Student: The target is a DUF86 domain-containing protein from Euryarchaeota: MREYRLFLADIVEAIDEIEDFTSGMDFTEFLNDRKTQKAVVKNIEIIGEAAKNVPDEIKASYPDIPWRVIVGMRDRLAHGYFGIDYVIVWDVVGNRLIGLRDSIRAILVEID

The starting binder is an antibody Fv: VH: QVQLQESGPGLVKPSQTLSLTCSFSGFSLSPEEYDDGWIRQPSGKGLEWLAYINYYNRKRYNPSLKSRLTISKDTSKNQVSLKITSVTAADTAVYFCARGEIAFFSYWGQGTLVTVSS VL: DIQMTQSTSSLSASVGDRVTITCRASQRSRSFVAWYQQKPGKAVKLLIYYAFVLESGVPSRFSGSGSGTDYTLTISSLQQEDFATYFCQQVYKGVFTFGQGTKLEIK

Predicted complex (target, then binder):
Amino acid sequence: MREYRLFLADIVEAIDEIEDFTSGMDFTEFLNDRKTQKAVVKNIEIIGEAAKNVPDEIKASYPDIPWRVIVGMRDRLAHGYFGIDYVIVWDVVGNRLIGLRDSIRAILVEID
Amino acid sequence: QVQLQESGPGLVKPSQTLSLTCSFSGFSLSPEEYDDGWIRQPSGKGLEWLAYINYYNRKRYNPSLKSRLTISKDTSKNQVSLKITSVTAADTAVYFCARGEIAFFSYWGQGTLVTVSS
Amino acid sequence: DIQMTQSTSSLSASVGDRVTITCRASQRSRSFVAWYQQKPGKAVKLLIYYAFVLESGVPSRFSGSGSGTDYTLTISSLQQEDFATYFCQQVYKGVFTFGQGTKLEIK
Repeated sequence: MREYRLFLADIVEAIDEIEDFTSGMDFTEFLNDRKTQKAVVKNIEIIGEAAKNVPDEIKASYPDIPWRVIVGMRDRLAHGYFGIDYVIVWDVVGNRLIGLRDSIRAILVEID
Repeated sequence: QVQLQESGPGLVKPSQTLSLTCSFSGFSLSPEEYDDGWIRQPSGKGLEWLAYINYYNRKRYNPSLKSRLTISKDTSKNQVSLKITSVTAADTAVYFCARGEIAFFSYWGQGTLVTVSS
Repeated sequence: DIQMTQSTSSLSASVGDRVTITCRASQRSRSFVAWYQQKPGKAVKLLIYYAFVLESGVPSRFSGSGSGTDYTLTISSLQQEDFATYFCQQVYKGVFTFGQGTKLEIK
């Protein structure tokens, strides 16, 4: 079993990769780039899985982080049986990951 | 049938704190899954964004007003609130609450007029 | 900070006209731009988000376009109910900025 520090690091790395993959893109460019779409969705899945593996006692120490929403982030992308909604994916890229990385980095610094 | 209802004092004296509440009903998702915001419009003027709270519980404010604004959300009551301290006549406006599933506002209240006058 | 400029404050048109309303961002937007419709006595209505995506229930005569700094809202055949004030809006790093508004009036 990985130490929970490794799960926090996985979250930060996944956000960094999403930022790298989408840097300089607008929504039209994103909608026309199937490789970037798949890479972004995979990294969102990594964020959710890593957050799921963070122990509940650690989550309780950081109640300002919306752990339940982060764990369910991938499921929010799929509105029903029609597959991935790339409007929601783009919202995550532009508006949801702001500050999450910094919050997780602050935890990593604190536990060192 | 979704509804957003602003509730406010109508009249506020200068230097006091303006408190506004928005009540939500009829929405299909849990209250914590929505983003909420406050926008105002002085008479004959455009829309001015004031504050935003997203479902990650992150708060953002209009930079020109940040020191005077506090947004809060009570998910158990399905309400979002705004406080504006040290009001002046320049704070006279119609105040709107708004809600969305993404960082744009799909749903708006009808607005409530707040007048700042001695 | 980003400013959104609607250089035309009012526009007169007739039913059936094709109308274009423009908005300029002070810096590149990455398509985080929306268009809203406001009528007196009515709730503000979201029309377009992400520059070109039509909100559910909005008539197909409305469309949006643009990239970078320049964005447009187009009404392909103006109807009586379309006379209103239109605002563009951008979100950037959690800060929302509205344009000044363009009032569309009946000729």

How does it sit?

Tutor: On a largely helical surface. H: and L: mark the heavy and light chains, each numbered sequentially, and target residues have no prefix. H:E32 and H:D35 form salt bridges with R68 and R96, and CDR-H3 reaches D91 and N95. Light-chain aromatics cover F27, V87 and W90, while CDR-L1 meets the loop around M25. All structures and outcomes here are computed, not measured. Each design is compared with the best so far, the reference.

Student: H:I102 in CDR-H3 rests against D91. Does H:I102W gain affinity?

Tutor: No, predicted affinity falls, and no reliable pose emerges. The indole may be too bulky here.

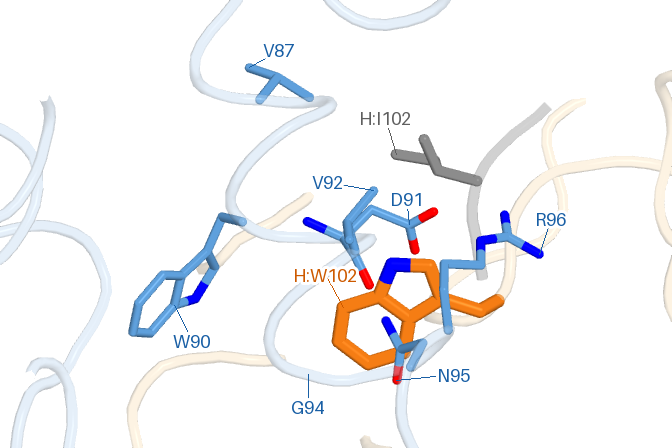
H:I102W overlaid on the reference pose near D91 and N95, with the old side chain gray, the new one orange and target residues blue. The close-ups each come from a single predicted structure, whose polar contacts are dashed; some don't hold up in repeat predictions, and the text doesn't count them.

Student: The backbone of H:E101 hydrogen-bonds to R76 and R96. Where does H:E101T stand?

Tutor: Behind the reference in predicted binding, with an uncertain pose. Threonine branches close to the backbone and might distort this part of CDR-H3.

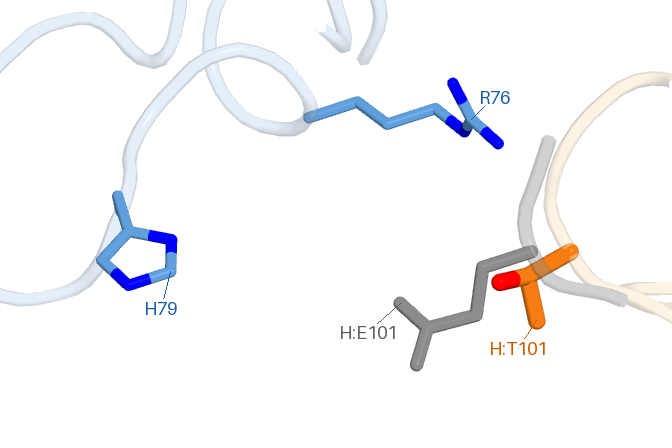
H:E101T beside R76 and H79.

Student: L:S31 in CDR-L1 only grazes D26, F27 and T28. Is L:S31W a good idea or a bad one?

Tutor: Bad; modelled binding drops. The design has no dependable placement, perhaps because so large a ring cannot fit there.

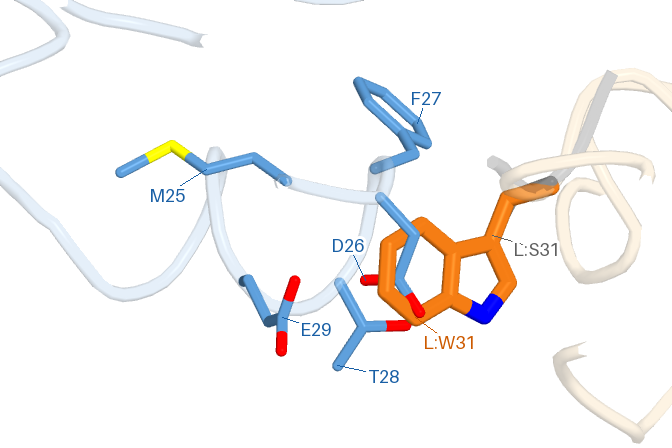
L:S31W overlaid on the reference pose near D26, F27 and T28.

Student: Next door, L:R30 hydrogen-bonds to the T22 and M25 backbones and lies against D26 and W90. What is the expected effect of L:R30S?

Tutor: It is expected to diminish binding. The pose is unresolved, but serine is probably too short to span those contacts.

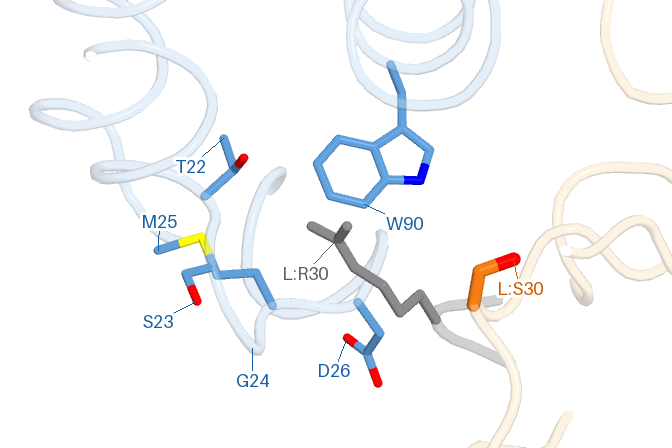
L:R30S overlaid on the reference pose near T22, M25 and W90.

Student: Does replacing that same arginine through L:R30E improve affinity?

Tutor: No, predicted affinity declines, again without a trustworthy pose. Glutamate cannot donate hydrogen bonds to backbone carbonyls, and D26 may repel it.

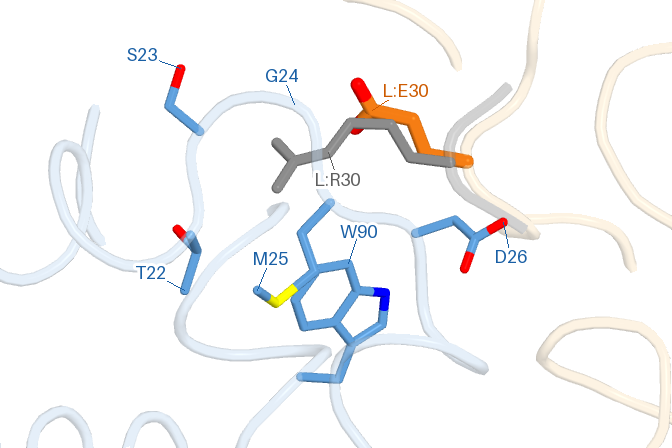
L:R30E with T22, M25 and D26.

Student: H:Y55 in CDR-H2 lies against V69 and R96. Where does H:Y55D rank?

Tutor: Behind the reference in the predictions. Its contacts cannot be read reliably, but aspartate likely gives up the ring's broad packing surface.

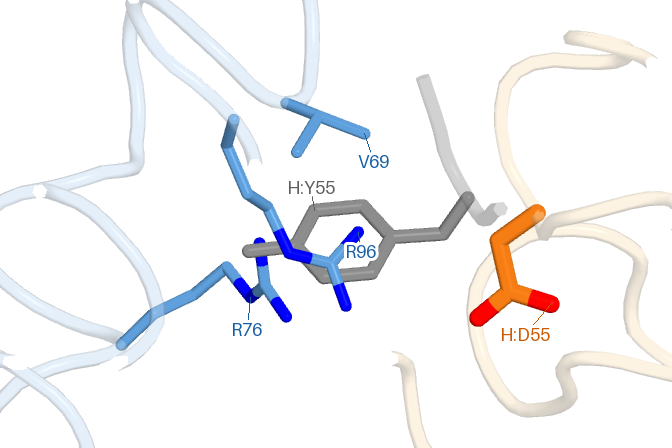
H:Y55D among V69, R76 and R96.

Student: Back to L:R30 and its bonds to T22 and M25. L:R30K, good idea or bad?

Tutor: Bad; computed binding drops, and the pose is uncertain. Lysine keeps the positive charge, so charge alone seems insufficient.

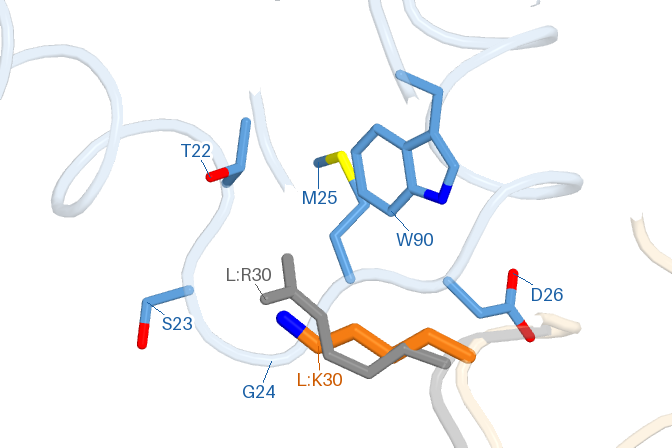
L:R30K near T22, M25, D26 and W90.

Student: H:Y56 in CDR-H2 touches P66, I70 and R96. What should I expect from H:Y56L?

Tutor: Enhanced binding is predicted, so this becomes the reference. Leucine keeps P66 and meets G99 and L100. H:Y55 gains a hydrogen bond to the R96 backbone, and L:Y50 trades its bond to the D91 backbone for bonds to the D91 and N95 side chains. A smaller nonpolar residue may fit this patch better.

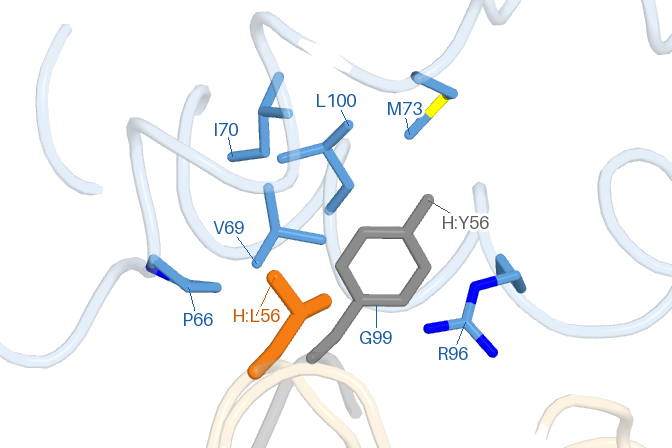
H:Y56L among P66, I70, G99 and L100.

Student: L:F32 in CDR-L1 sits against W90 and G94. Is L:F32Y a gain-of-affinity edit?

Tutor: No, predicted affinity falls sharply, and no convincing pose remains. Glycine lets a ring approach a helix closely, possibly leaving no room for an added hydroxyl.

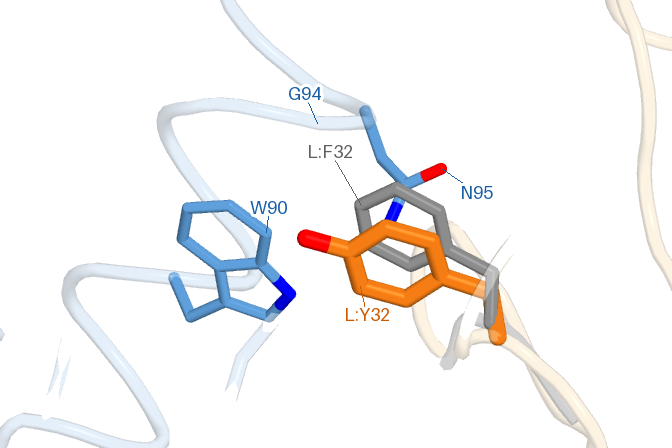
L:F32Y overlaid on the reference pose near W90, G94 and N95.

Student: In this reference, the H:E101 backbone bonds to R96. Where does H:E101K stand?

Tutor: Ahead in predicted binding, and the edit is carried forward. Its backbone bonds to both R76 and R96, though L:R28 loses a salt bridge with E29. Since threonine fares poorly, a long, flexible side chain may suit the loop. The contacts do not explain why lysine beats glutamate near two arginines.

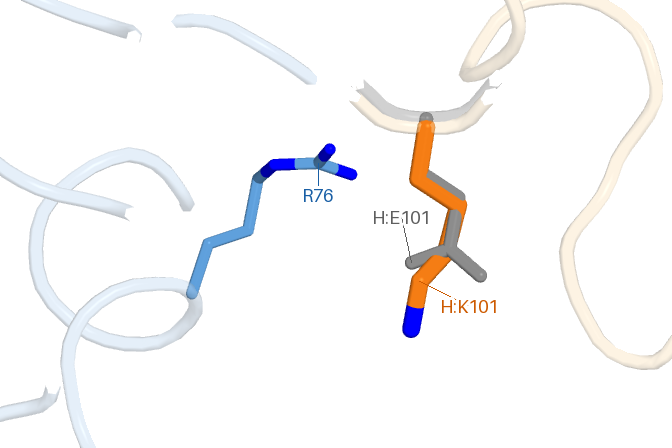
H:E101K beside R76.

Student: L:R30 still contacts T22, M25, D26 and W90. Is L:R30K a good or bad idea on this new reference?

Tutor: Bad; predicted binding drops here too. Lysine makes only a hydrogen bond from its backbone to W90. Arginine's forked tip, with several donors, probably bridges the target backbone in a way none of these replacements can.

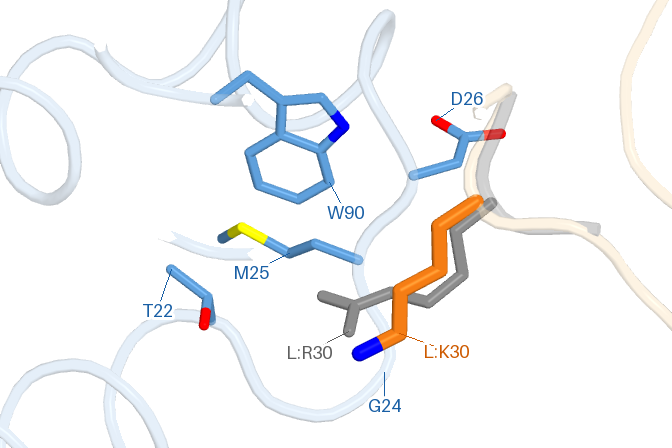
L:R30K with T22, G24, M25, D26 and W90.

Student: H:I102 still leans on D91. What is the expected effect of H:I102R?

Tutor: Essentially none on predicted binding, so the reference stays. Arginine touches D91 without forming a salt bridge. H:E33, L:R30 and L:S31 gain contacts, while H:A103 loses its backbone bond to D91. These changes may cancel, with flexible arginine fitting where rigid tryptophan does not.

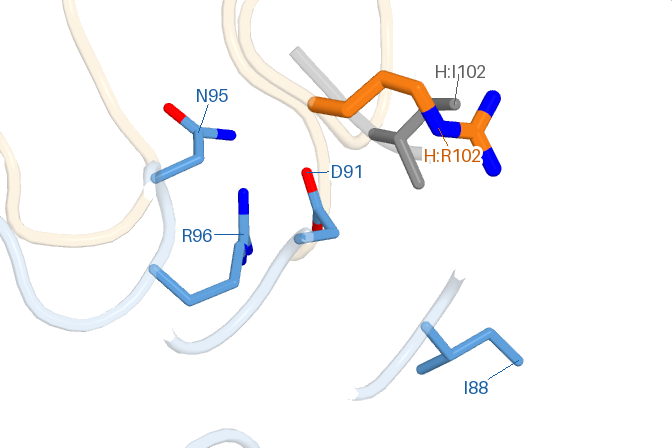
H:I102R near I88, D91 and N95.

Student: L:Y50 in CDR-L2 covers F27, V87, W90 and D91, and hydrogen-bonds to D91 and N95. Does L:Y50G raise affinity?

Tutor: No, predicted affinity is about unchanged, and the edit is not kept. Glycine merely brushes F27. L:R28 picks up D26 and regains its E29 salt bridge, while L:F32 exchanges G94 for V87. That may compensate, though the contacts do not fully explain why losing so much costs so little.

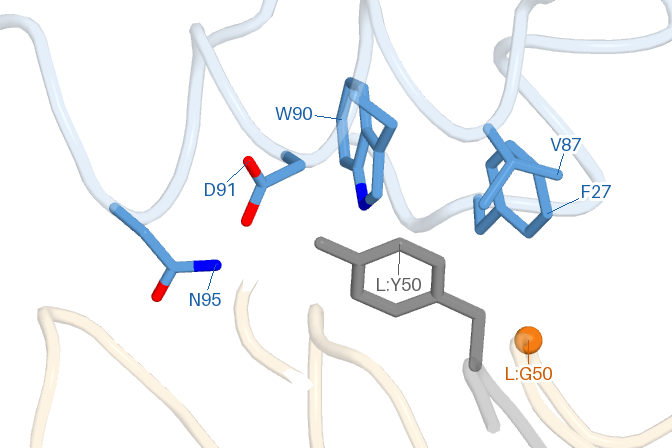
L:Y50G with F27, V87, W90 and D91.

Student: L:S31 now just skims D26 and F27. How does L:S31Q compare with the reference?

Tutor: It comes out ahead in modelled binding and becomes the reference. Glutamine settles against D26 and F27, and hydrogen-bonds to the F27 and T28 backbones and the T28 side chain. It seems to supply the reach serine lacks without tryptophan's bulk.

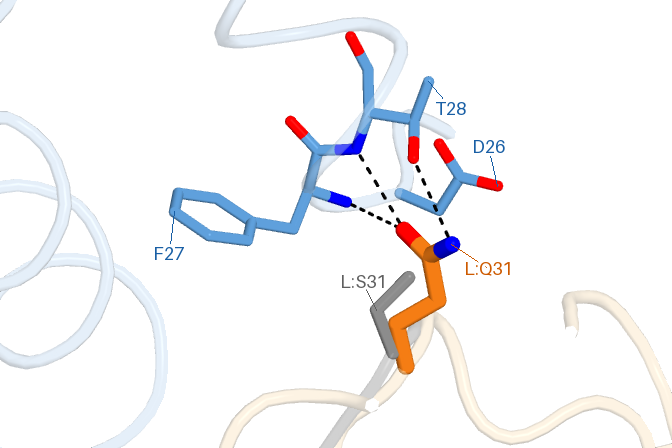
L:S31Q beside D26, F27 and T28.

Student: L:F32 still rests on W90 and G94. L:F32I, good idea or bad?

Tutor: Bad; predicted binding drops steeply. Isoleucine hardly reaches W90, G94 or N95. Taken with the tyrosine result, this suggests the site needs a flat ring with no polar tip.

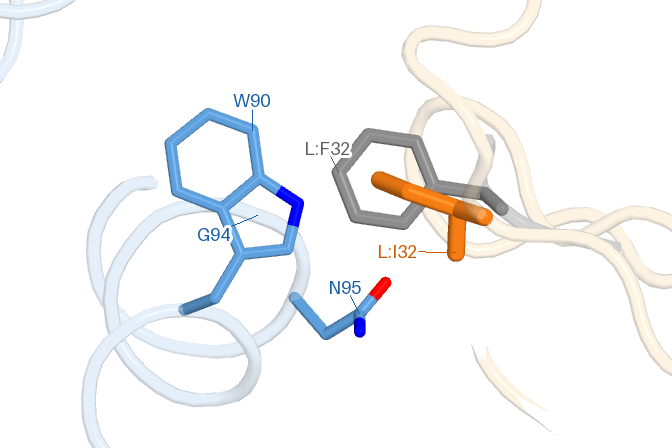
L:F32I near W90, G94 and N95.

Student: H:R58 in CDR-H2 now touches only G99. What effect is expected from H:R58I?

Tutor: It is expected to enhance binding greatly, and it is kept. Isoleucine also touches G99, so the contact changes lie elsewhere. H:Y52 gains a hydrogen bond to R96. H:E33 gains a backbone bond to R76 but loses a salt bridge with R68. H:Y55 meets R76 while giving up P66 and its bond to the R96 backbone. A compact, uncharged residue may let the heavy chain seat better, though the size of the gain is not evident from these contacts.

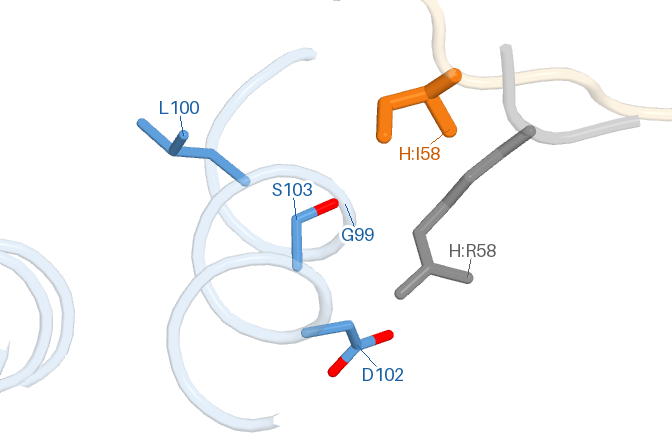
H:R58I near G99, L100 and S103.

Student: H:E33 in CDR-H1 has that backbone bond to R76. Does H:E33N improve affinity?

Tutor: No, computed affinity holds about steady, and the reference stays. Asparagine makes the same backbone bond, which probably depends little on the side chain's charge.

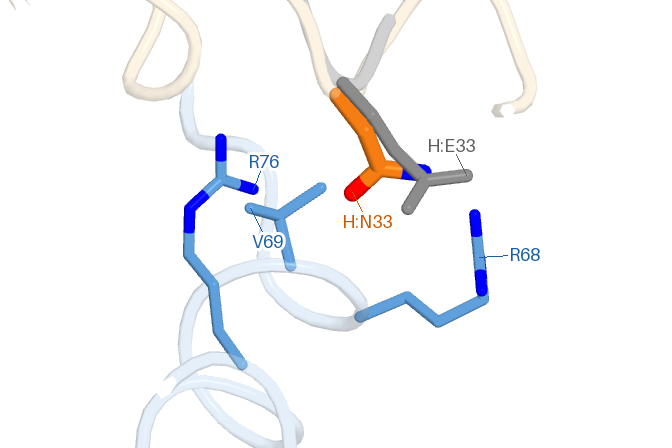
H:E33N with R68, V69 and R76.

Student: Which design is best overall?

Tutor: The one combining H:Y56L, H:E101K, L:S31Q and H:R58I. Its predicted binding is far better than the start's, and its interface is modelled with confidence.

Its sequence is: VH: QVQLQESGPGLVKPSQTLSLTCSFSGFSLSPEEYDDGWIRQPSGKGLEWLAYINYLNIKRYNPSLKSRLTISKDTSKNQVSLKITSVTAADTAVYFCARGKIAFFSYWGQGTLVTVSS VL: DIQMTQSTSSLSASVGDRVTITCRASQRSRQFVAWYQQKPGKAVKLLIYYAFVLESGVPSRFSGSGSGTDYTLTISSLQQEDFATYFCQQVYKGVFTFGQGTKLEIK

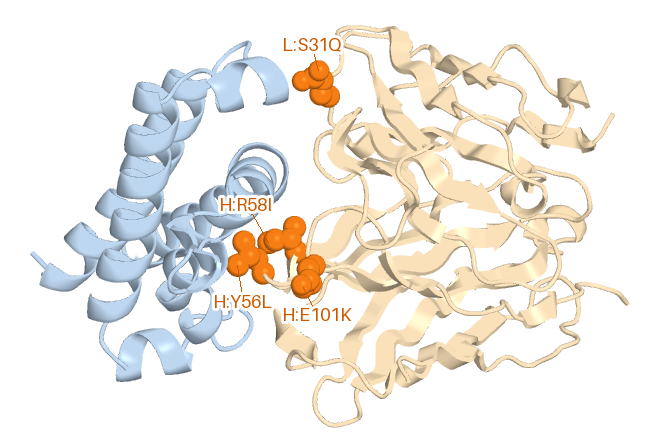
The final complex, with the target pale blue, the binder pale orange and side chains that differ from the start as orange spheres.

Student: What does this target want from a binder?

Tutor: On the light chain, the predictions favor L:R30 to bond with the T22 and M25 backbones, L:Q31 for polar reach to F27 and T28, and the plain ring of L:F32 against W90 and G94.

On the heavy chain, they favor aromatic H:Y55 across V69, R76 and R96, with compact nonpolar H:L56 near P66 and L100 and H:I58 on G99. In CDR-H3, they prefer long, flexible H:K101, whose backbone bonds to R76. The salt bridges from H:E32 and H:D35 persist, though no edit tests them.

They tolerate H:E33N, H:I102R and L:Y50G, so a residue with many contacts is not necessarily essential. They argue against tryptophan at L:31 or H:102, threonine at H:101, aspartate at H:55, and even conservative replacements for L:R30 or L:F32.